The target was a HotDog ACOT-type domain-containing protein, or possibly one domain of it. Its binding site spanned a helical patch, neighbouring strands and the loops around them.

Target sequence: MTPREQEILRRTELSETRVTKAVFPPTTNHHNTLFGGTALAWMDEVSFITATRFCRLPLVTVSTDRIDFNHPIPAGSIVELVGRVVKVGNTSLKVEVEVYLESMYADGREKAIHGLFSFVAIDDEKRPVPVLPGFPASQAA

Starting design, a 63-residue minibinder: MTARERELVGILYLAKIYMRQAKNAIEIGETGLNDPDTIEEVFKNYKKNYRTVKEMIEKFLAQ

Structure prediction before any mutation:
Amino acid sequence: MTPREQEILRRTELSETRVTKAVFPPTTNHHNTLFGGTALAWMDEVSFITATRFCRLPLVTVSTDRIDFNHPIPAGSIVELVGRVVKVGNTSLKVEVEVYLESMYADGREKAIHGLFSFVAIDDEKRPVPVLPGFPASQAA
Amino acid sequence: MTARERELVGILYLAKIYMRQAKNAIEIGETGLNDPDTIEEVFKNYKKNYRTVKEMIEKFLAQ
Repeated sequence: MTPREQEILRRTELSETRVTKAVFPPTTNHHNTLFGGTALAWMDEVSFITATRFCRLPLVTVSTDRIDFNHPIPAGSIVELVGRVVKVGNTSLKVEVEVYLESMYADGREKAIHGLFSFVAIDDEKRPVPVLPGFPASQAA
Repeated sequence: MTARERELVGILYLAKIYMRQAKNAIEIGETGLNDPDTIEEVFKNYKKNYRTVKEMIEKFLAQ
């Protein structure tokens, strides 16, 4: 494993972000389930925190895959959002956010939502910069 | 806030996030978008996300 690959693994572990939330009525629609826009806002925040912890550089979000919000998340549910870096390019990285649903009165949990968020590291002039400047990408990959 | 108003706020959050991503992409340019994904993959996401918001808005307004 190259020094760059070793550093990616180390930072991936240290940057993983977990946030637990209760789903309350102000965040639910008329079917008493979580609004997709609220879920995306939470996922966006968790992904940004994860990416920032990974590289400690200014970042902007440039892309999100199409996220399926059809899984119902009832009011009174417990959700856990887990952000993890899953791909690292030269000037960018992708964070996977998974949203797990827990019932208050049953064991177990299930994955309700999944999304991929792409970030680009930038300088003061908004130009892309390497995410790991001390570990440059090389032809040895 | 009513259920209909909450639905509208949810649509607005989706639109805001996707519009911010497009703005960031315009500011950094194509070379910043070709890593680690290809520009084609990024464009596919934009098209799908645009359609998602458009369909939600049209459905909301038809109610």

The binder's first helix lay across target Phe35, Gly37 and Leu40 and reached the strand running from Val60 to Thr64. Its second helix met the same strand, and the connecting loop sat against target Gly89 to Ser92. All structures and effects on binding were computed, not measured.

## Step 1: R20V

Arg20, on the binder's first helix, formed a salt bridge with target Asp44. Replacing it with valine left the ranking about the same. Val20 made no consistent target contact, which suggested that the bridge contributed little. The starting sequence remained the working design.

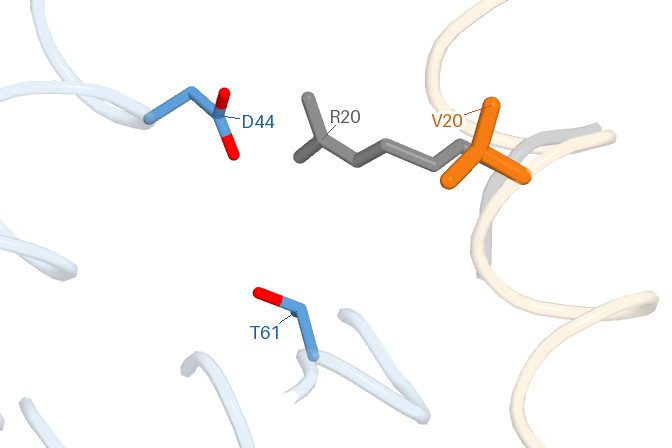
R20V with the old side chain in gray, the new one in orange, and target Asp44 and Thr61 in blue. Each close-up shows one of several predicted models, with close polar atoms joined by dashes; the text follows the consensus of the predictions, so the two can differ.

## Step 2: V42T

Val42, on the binder's second helix, only grazed target Val62 and Ser63. Threonine in its place ranked similarly and was not kept. It brushed the same residues, probably because it added a hydroxyl while preserving valine's size and branched shape.

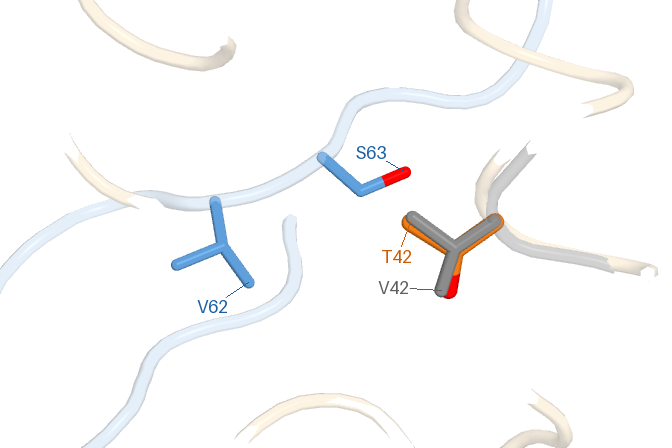
V42T beside target Val62 and Ser63.

## Step 3: R6M

Methionine replaced binder Arg6, which rested against target Pro26 and Phe35 near the start of the first helix. Predicted binding was essentially unchanged, so arginine stayed. Met6 kept Pro26 and exchanged Phe35 for target Thr28 and Asn29, apparently an even trade.

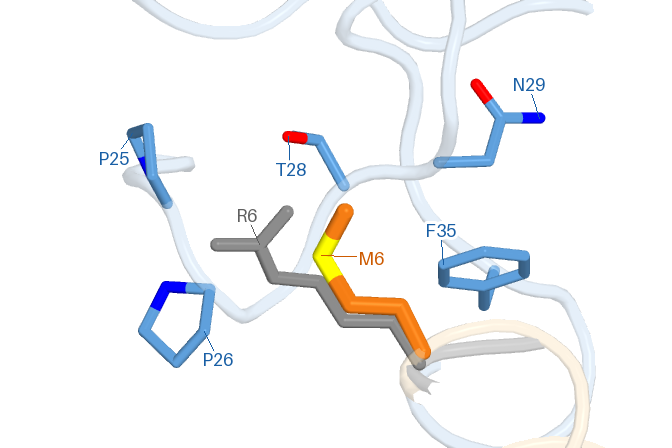
R6M with target Pro26, Thr28, Asn29 and Phe35.

## Step 4: A3E

Binder Ala3, lightly touching target Asn29 and Phe35 from the tip of the first helix, became glutamate. The variant ranked level with the working design and was set aside. Glu3 merely skimmed target His30, His31 and Phe35, as might be expected at the rim of an interface.

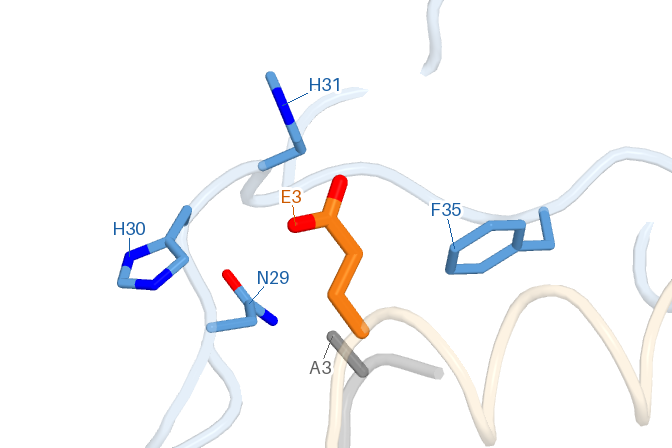
A3E near target Asn29, His30, His31 and Phe35.

## Step 5: L33F

In the binder's loop, Leu33 lay against target Val62. Mutation to phenylalanine brought no predicted gain or loss and was not adopted. The ring met the same valine, so its extra bulk seemed to find no additional surface to cover.

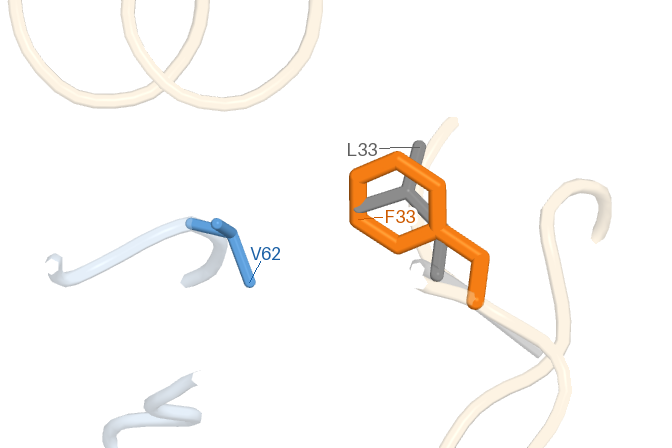
L33F next to target Val62.

## Step 6: N34A

Alanine replaced Asn34, a binder loop residue without a consistent target contact. This mutation was predicted to boost binding and entered the working design.

Ala34 itself only brushed target Thr91 and Pro128, but its neighbours shifted. Binder Thr31 and Leu33 settled against Pro128, with Leu33 leaving target Val62. Binder Asp35 lost contact with target Gly89, and a hydrogen bond from its own backbone to target Ser92 gave way to one with the Ser92 backbone. The benefit probably came from reseating the loop, which brought nonpolar groups onto the proline ring.

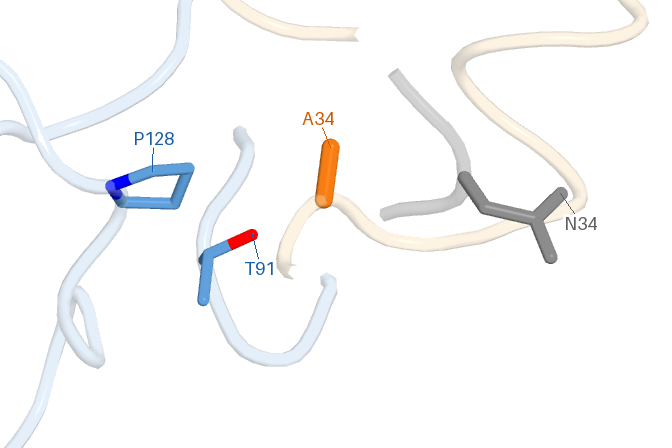
N34A near target Thr91 and Pro128, with the old binder laid onto the new pose.

## Step 7: N45K

Asn45, on the binder's second helix, hydrogen-bonded to target Ser63 and lay against Thr64 and Asp65. Lysine here ranked worse, and asparagine was retained. Lys45 formed a salt bridge with Asp65, as did binder Lys48, but it gave up Ser63 and Thr64 and came close to target Lys94. Repulsion from that lysine may have outweighed the new bridges.

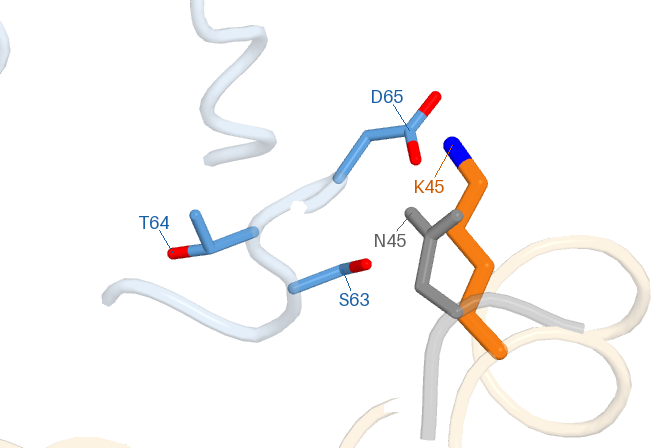
N45K alongside target Ser63, Thr64 and Asp65.

## Step 8: D35E

Asp35, in the binder's loop, hydrogen-bonded to the backbone of target Asn90, Thr91 and Ser92 and to the hydroxyls of the latter two. Lengthening it to glutamate was expected to leave affinity about the same, so aspartate stayed.

Glu35 preserved these bonds except the one to the Ser92 backbone. Elsewhere, binder Asp37 and Thr38 lost their contacts with target Lys87 and Ser92 respectively, while binder Glu27 gained a bridge to target Lys126. Either carboxylate seemed able to accept the target loop's hydrogen bonds.

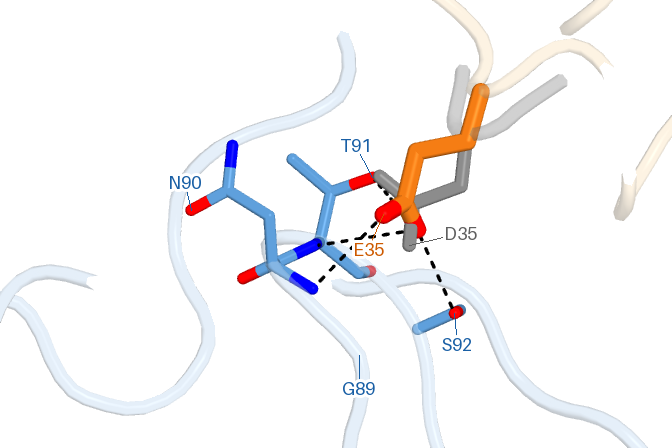
D35E with target Gly89, Asn90, Thr91 and Ser92.

## Step 9: R6W

Binder Arg6, which now leaned on target Phe35, was changed to tryptophan. The ranking hardly moved, and the mutation was dropped. Trp6 covered target Pro26 and Asn29 as well as Phe35, suggesting that broader coverage of this edge was worth little.

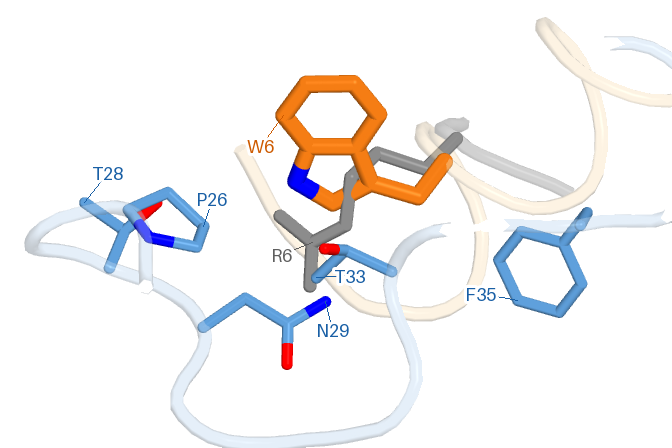
R6W among target Pro26, Asn29 and Phe35.

## Step 10: L33A

Binder Leu33, by now resting on target Arg127 and Pro128, was trimmed to alanine. Predicted binding held steady, and the working design kept leucine. Ala33 still reached Pro128, and binder Ile17 picked up target Asp44. Together with L33F, this implied that side-chain size mattered little here.

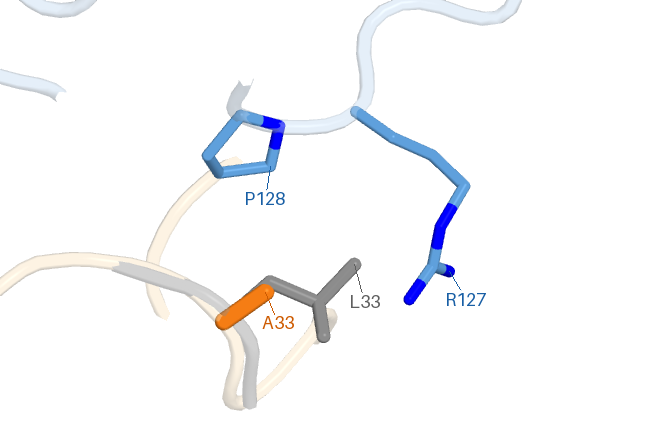
L33A beside target Arg127 and Pro128.

## Step 11: N45D

Aspartate replaced binder Asn45, the partner of target Ser63, Thr64 and Asp65. It ranked on a par with the working design and was not carried forward. Asp45 kept the Ser63 hydrogen bond and the Thr64 contact but no longer lay against Asp65. Its close resemblance to asparagine in shape may explain the tolerance.

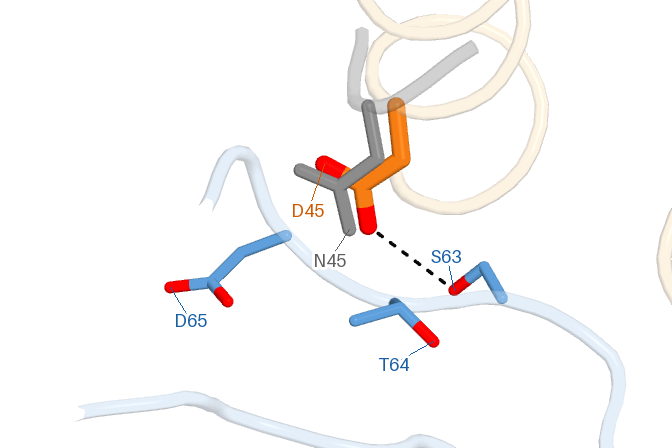
N45D with target Ser63, Thr64 and Asp65.

## Step 12: A3E

Glutamate was tried again at binder Ala3, which had no persistent target contact in the current working design. The result was neutral in the predictions, and alanine remained. Glu3 reached target His30 while binder Ile17 lost target Ala41, changes that were either minor or offset each other.

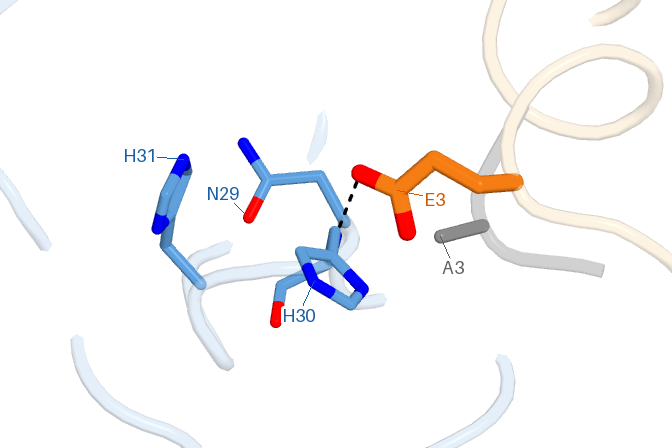
A3E beside target Asn29, His30 and His31.

## Step 13: N45Q

Binder Asn45, bonded to target Ser63 and touching Thr64 and Asp65, was extended to glutamine. The variant ranked about equally and was not kept.

Gln45 retained Thr64 and Asp65 without the Ser63 bond. As with N45K, binder Ile17 lost target Ala41, and binder Asp35 swapped a side-chain bond to target Thr91 for one through its backbone. Since glutamine tolerated these same losses, positive charge became the likelier explanation for lysine's lower ranking.

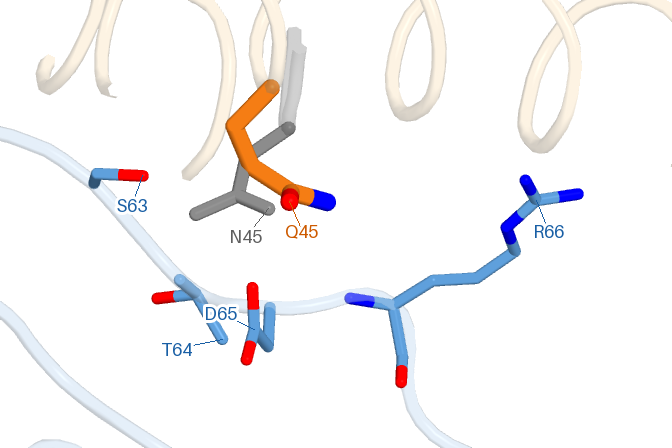
N45Q near target Ser63, Thr64, Asp65 and Arg66.

## Step 14: E7V

Glu7, on the binder's first helix, made only glancing contact with target Phe35 at this stage. Valine was predicted to bind about as well and was not adopted. It too just grazed the ring, probably sitting too far out for its hydrophobicity to help.

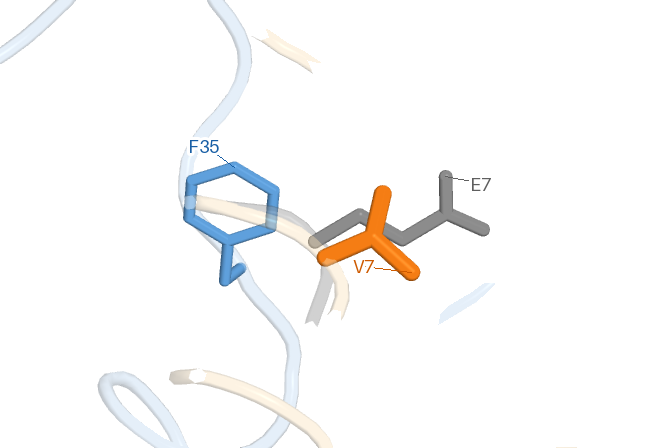
E7V next to target Phe35.

## Step 15: D37H

Histidine replaced binder Asp37, which paired with target Lys87 early in the second helix. No clear change in affinity was expected, so aspartate stayed. His37 had no lasting target contact, and binder Asp35 lost its bonds to the backbone of target Asn90 and Thr91. A bridge gained between binder Glu27 and target Lys126 may have compensated, although binder Lys23 also approached that positive charge.

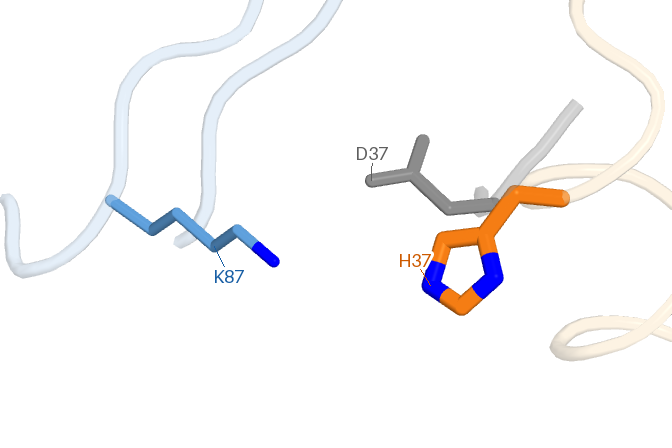
D37H with target Lys87.

## Step 16: T31M

Thr31, at the end of the binder's first helix, sat against target Pro128. Changing it to methionine was predicted to diminish binding, and threonine was retained.

Met31 found no stable partner. Binder Leu33 moved from Pro128 back to target Val62, and binder Thr38 stopped packing against target Ser92. The longer side chain probably did not fit beside the proline, partly undoing the arrangement that had come with N34A.

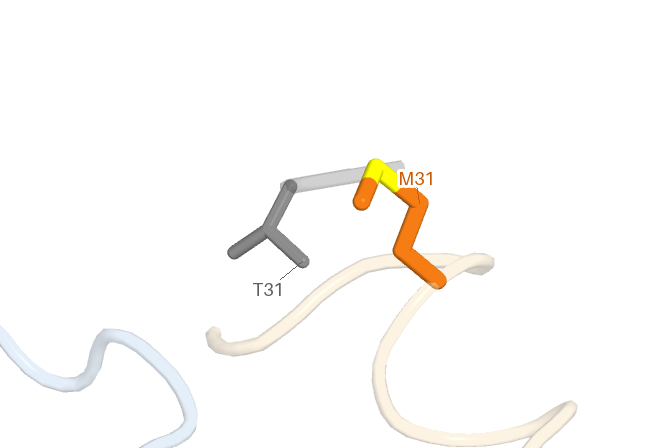
T31M with the old binder laid onto the new pose and no target residue close enough to be drawn.

## Step 17: G10S

Gly10, within the binder's first helix, lay just within reach of target Phe35 and Gly37. Serine at this position ranked higher and joined N34A in the working design.

Ser10 packed against Phe35 and hydrogen-bonded to the Gly37 backbone. A target glycine leaves its backbone accessible, which plausibly suited a short polar partner. Replacing the binder's flexible glycine may also have steadied the helix.

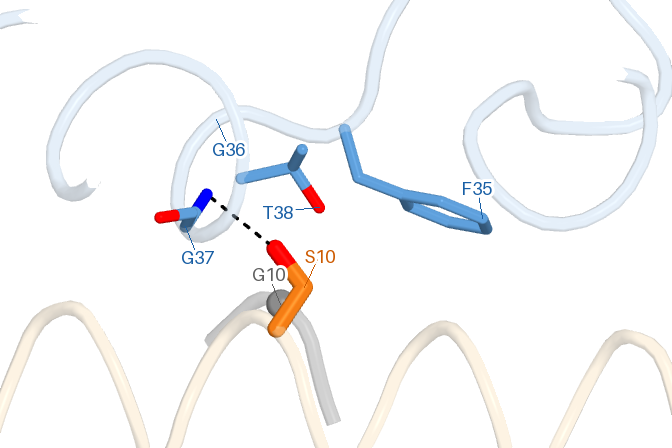
G10S beside target Phe35, Gly36, Gly37 and Thr38.

## Step 18: V42A

Binder Val42, now packed against target Val62 and Ser63, was shortened to alanine. The mutation was expected to enhance affinity and was carried forward.

Ala42 touched only Val62. Binder Ala34 settled onto target Pro128 and the backbone of binder Asp35 bonded to target Thr91, while binder Lys48 left target Arg66. Since the similarly sized threonine had matched valine in the starting design, reduced bulk was the likely benefit, perhaps letting the helix and loop seat more comfortably.

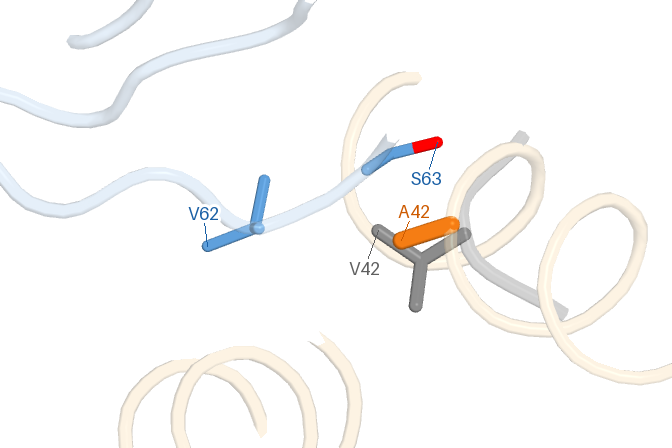
V42A with target Val62 and Ser63.

## Step 19: Y46N

Asparagine replaced Tyr46 on the binder's second helix, a residue that by now had no consistent target contact. The ranking was much the same, and tyrosine stayed. Asn46 hydrogen-bonded to the backbone of target Val62, binder Ala25 and Ile28 gained contact with that valine, and binder Ile17 reached target Asp44. The contacts did not explain the lack of a predicted gain.

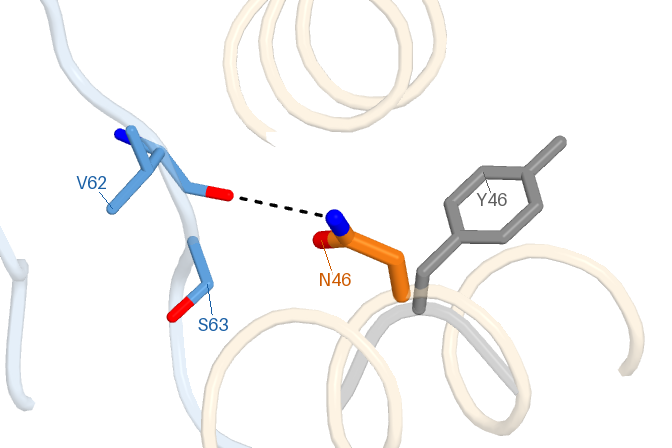
Y46N near target Val62 and Ser63.

## The resulting design

The best design combined G10S, N34A and V42A. It ranked far better than the start, and its interface was predicted with confidence.

Final sequence: MTARERELVSILYLAKIYMRQAKNAIEIGETGLADPDTIEEAFKNYKKNYRTVKEMIEKFLAQ

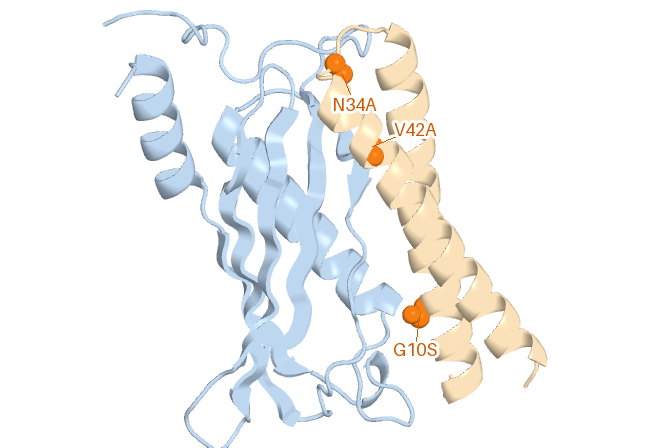
The whole final complex, with the target in pale blue, the binder in pale orange and the side chains that differ from the start as orange spheres.

## What the predictions favored

In the modelled complex, hydrophobic and aromatic binder residues Tyr13, Leu14, Ile17 and Tyr18 covered the target patch around Gly37 and Leu40. The amides of binder Gln21, Asn24 and Asn49 bonded to the target strand's backbone at Thr61 and Thr64, and binder Ile28 lay against target Val60, Val120 and Pro128. None of these positions was varied, so their importance was inferred from structure alone.

Around this core, the predictions favored small, closely fitting binder side chains: serine at 10 for target Phe35 and the Gly37 backbone, alanine at 42 against target Val62, and alanine at 34 with threonine at 31 beside target Pro128. Either acidic residue served at binder position 35, facing target Asn90 to Ser92, and an amide or aspartate served at 45.

The changes to avoid were a long side chain such as methionine at binder position 31 and a positive charge at 45, near target Lys94. Added bulk at binder positions 3, 6 and 33 brought no predicted gain, and the salt bridges from 20 and 37 could each be removed with little effect. Overall, the predictions favored a snug fit of both helices and their connecting loop over larger side chains or extra charge pairs.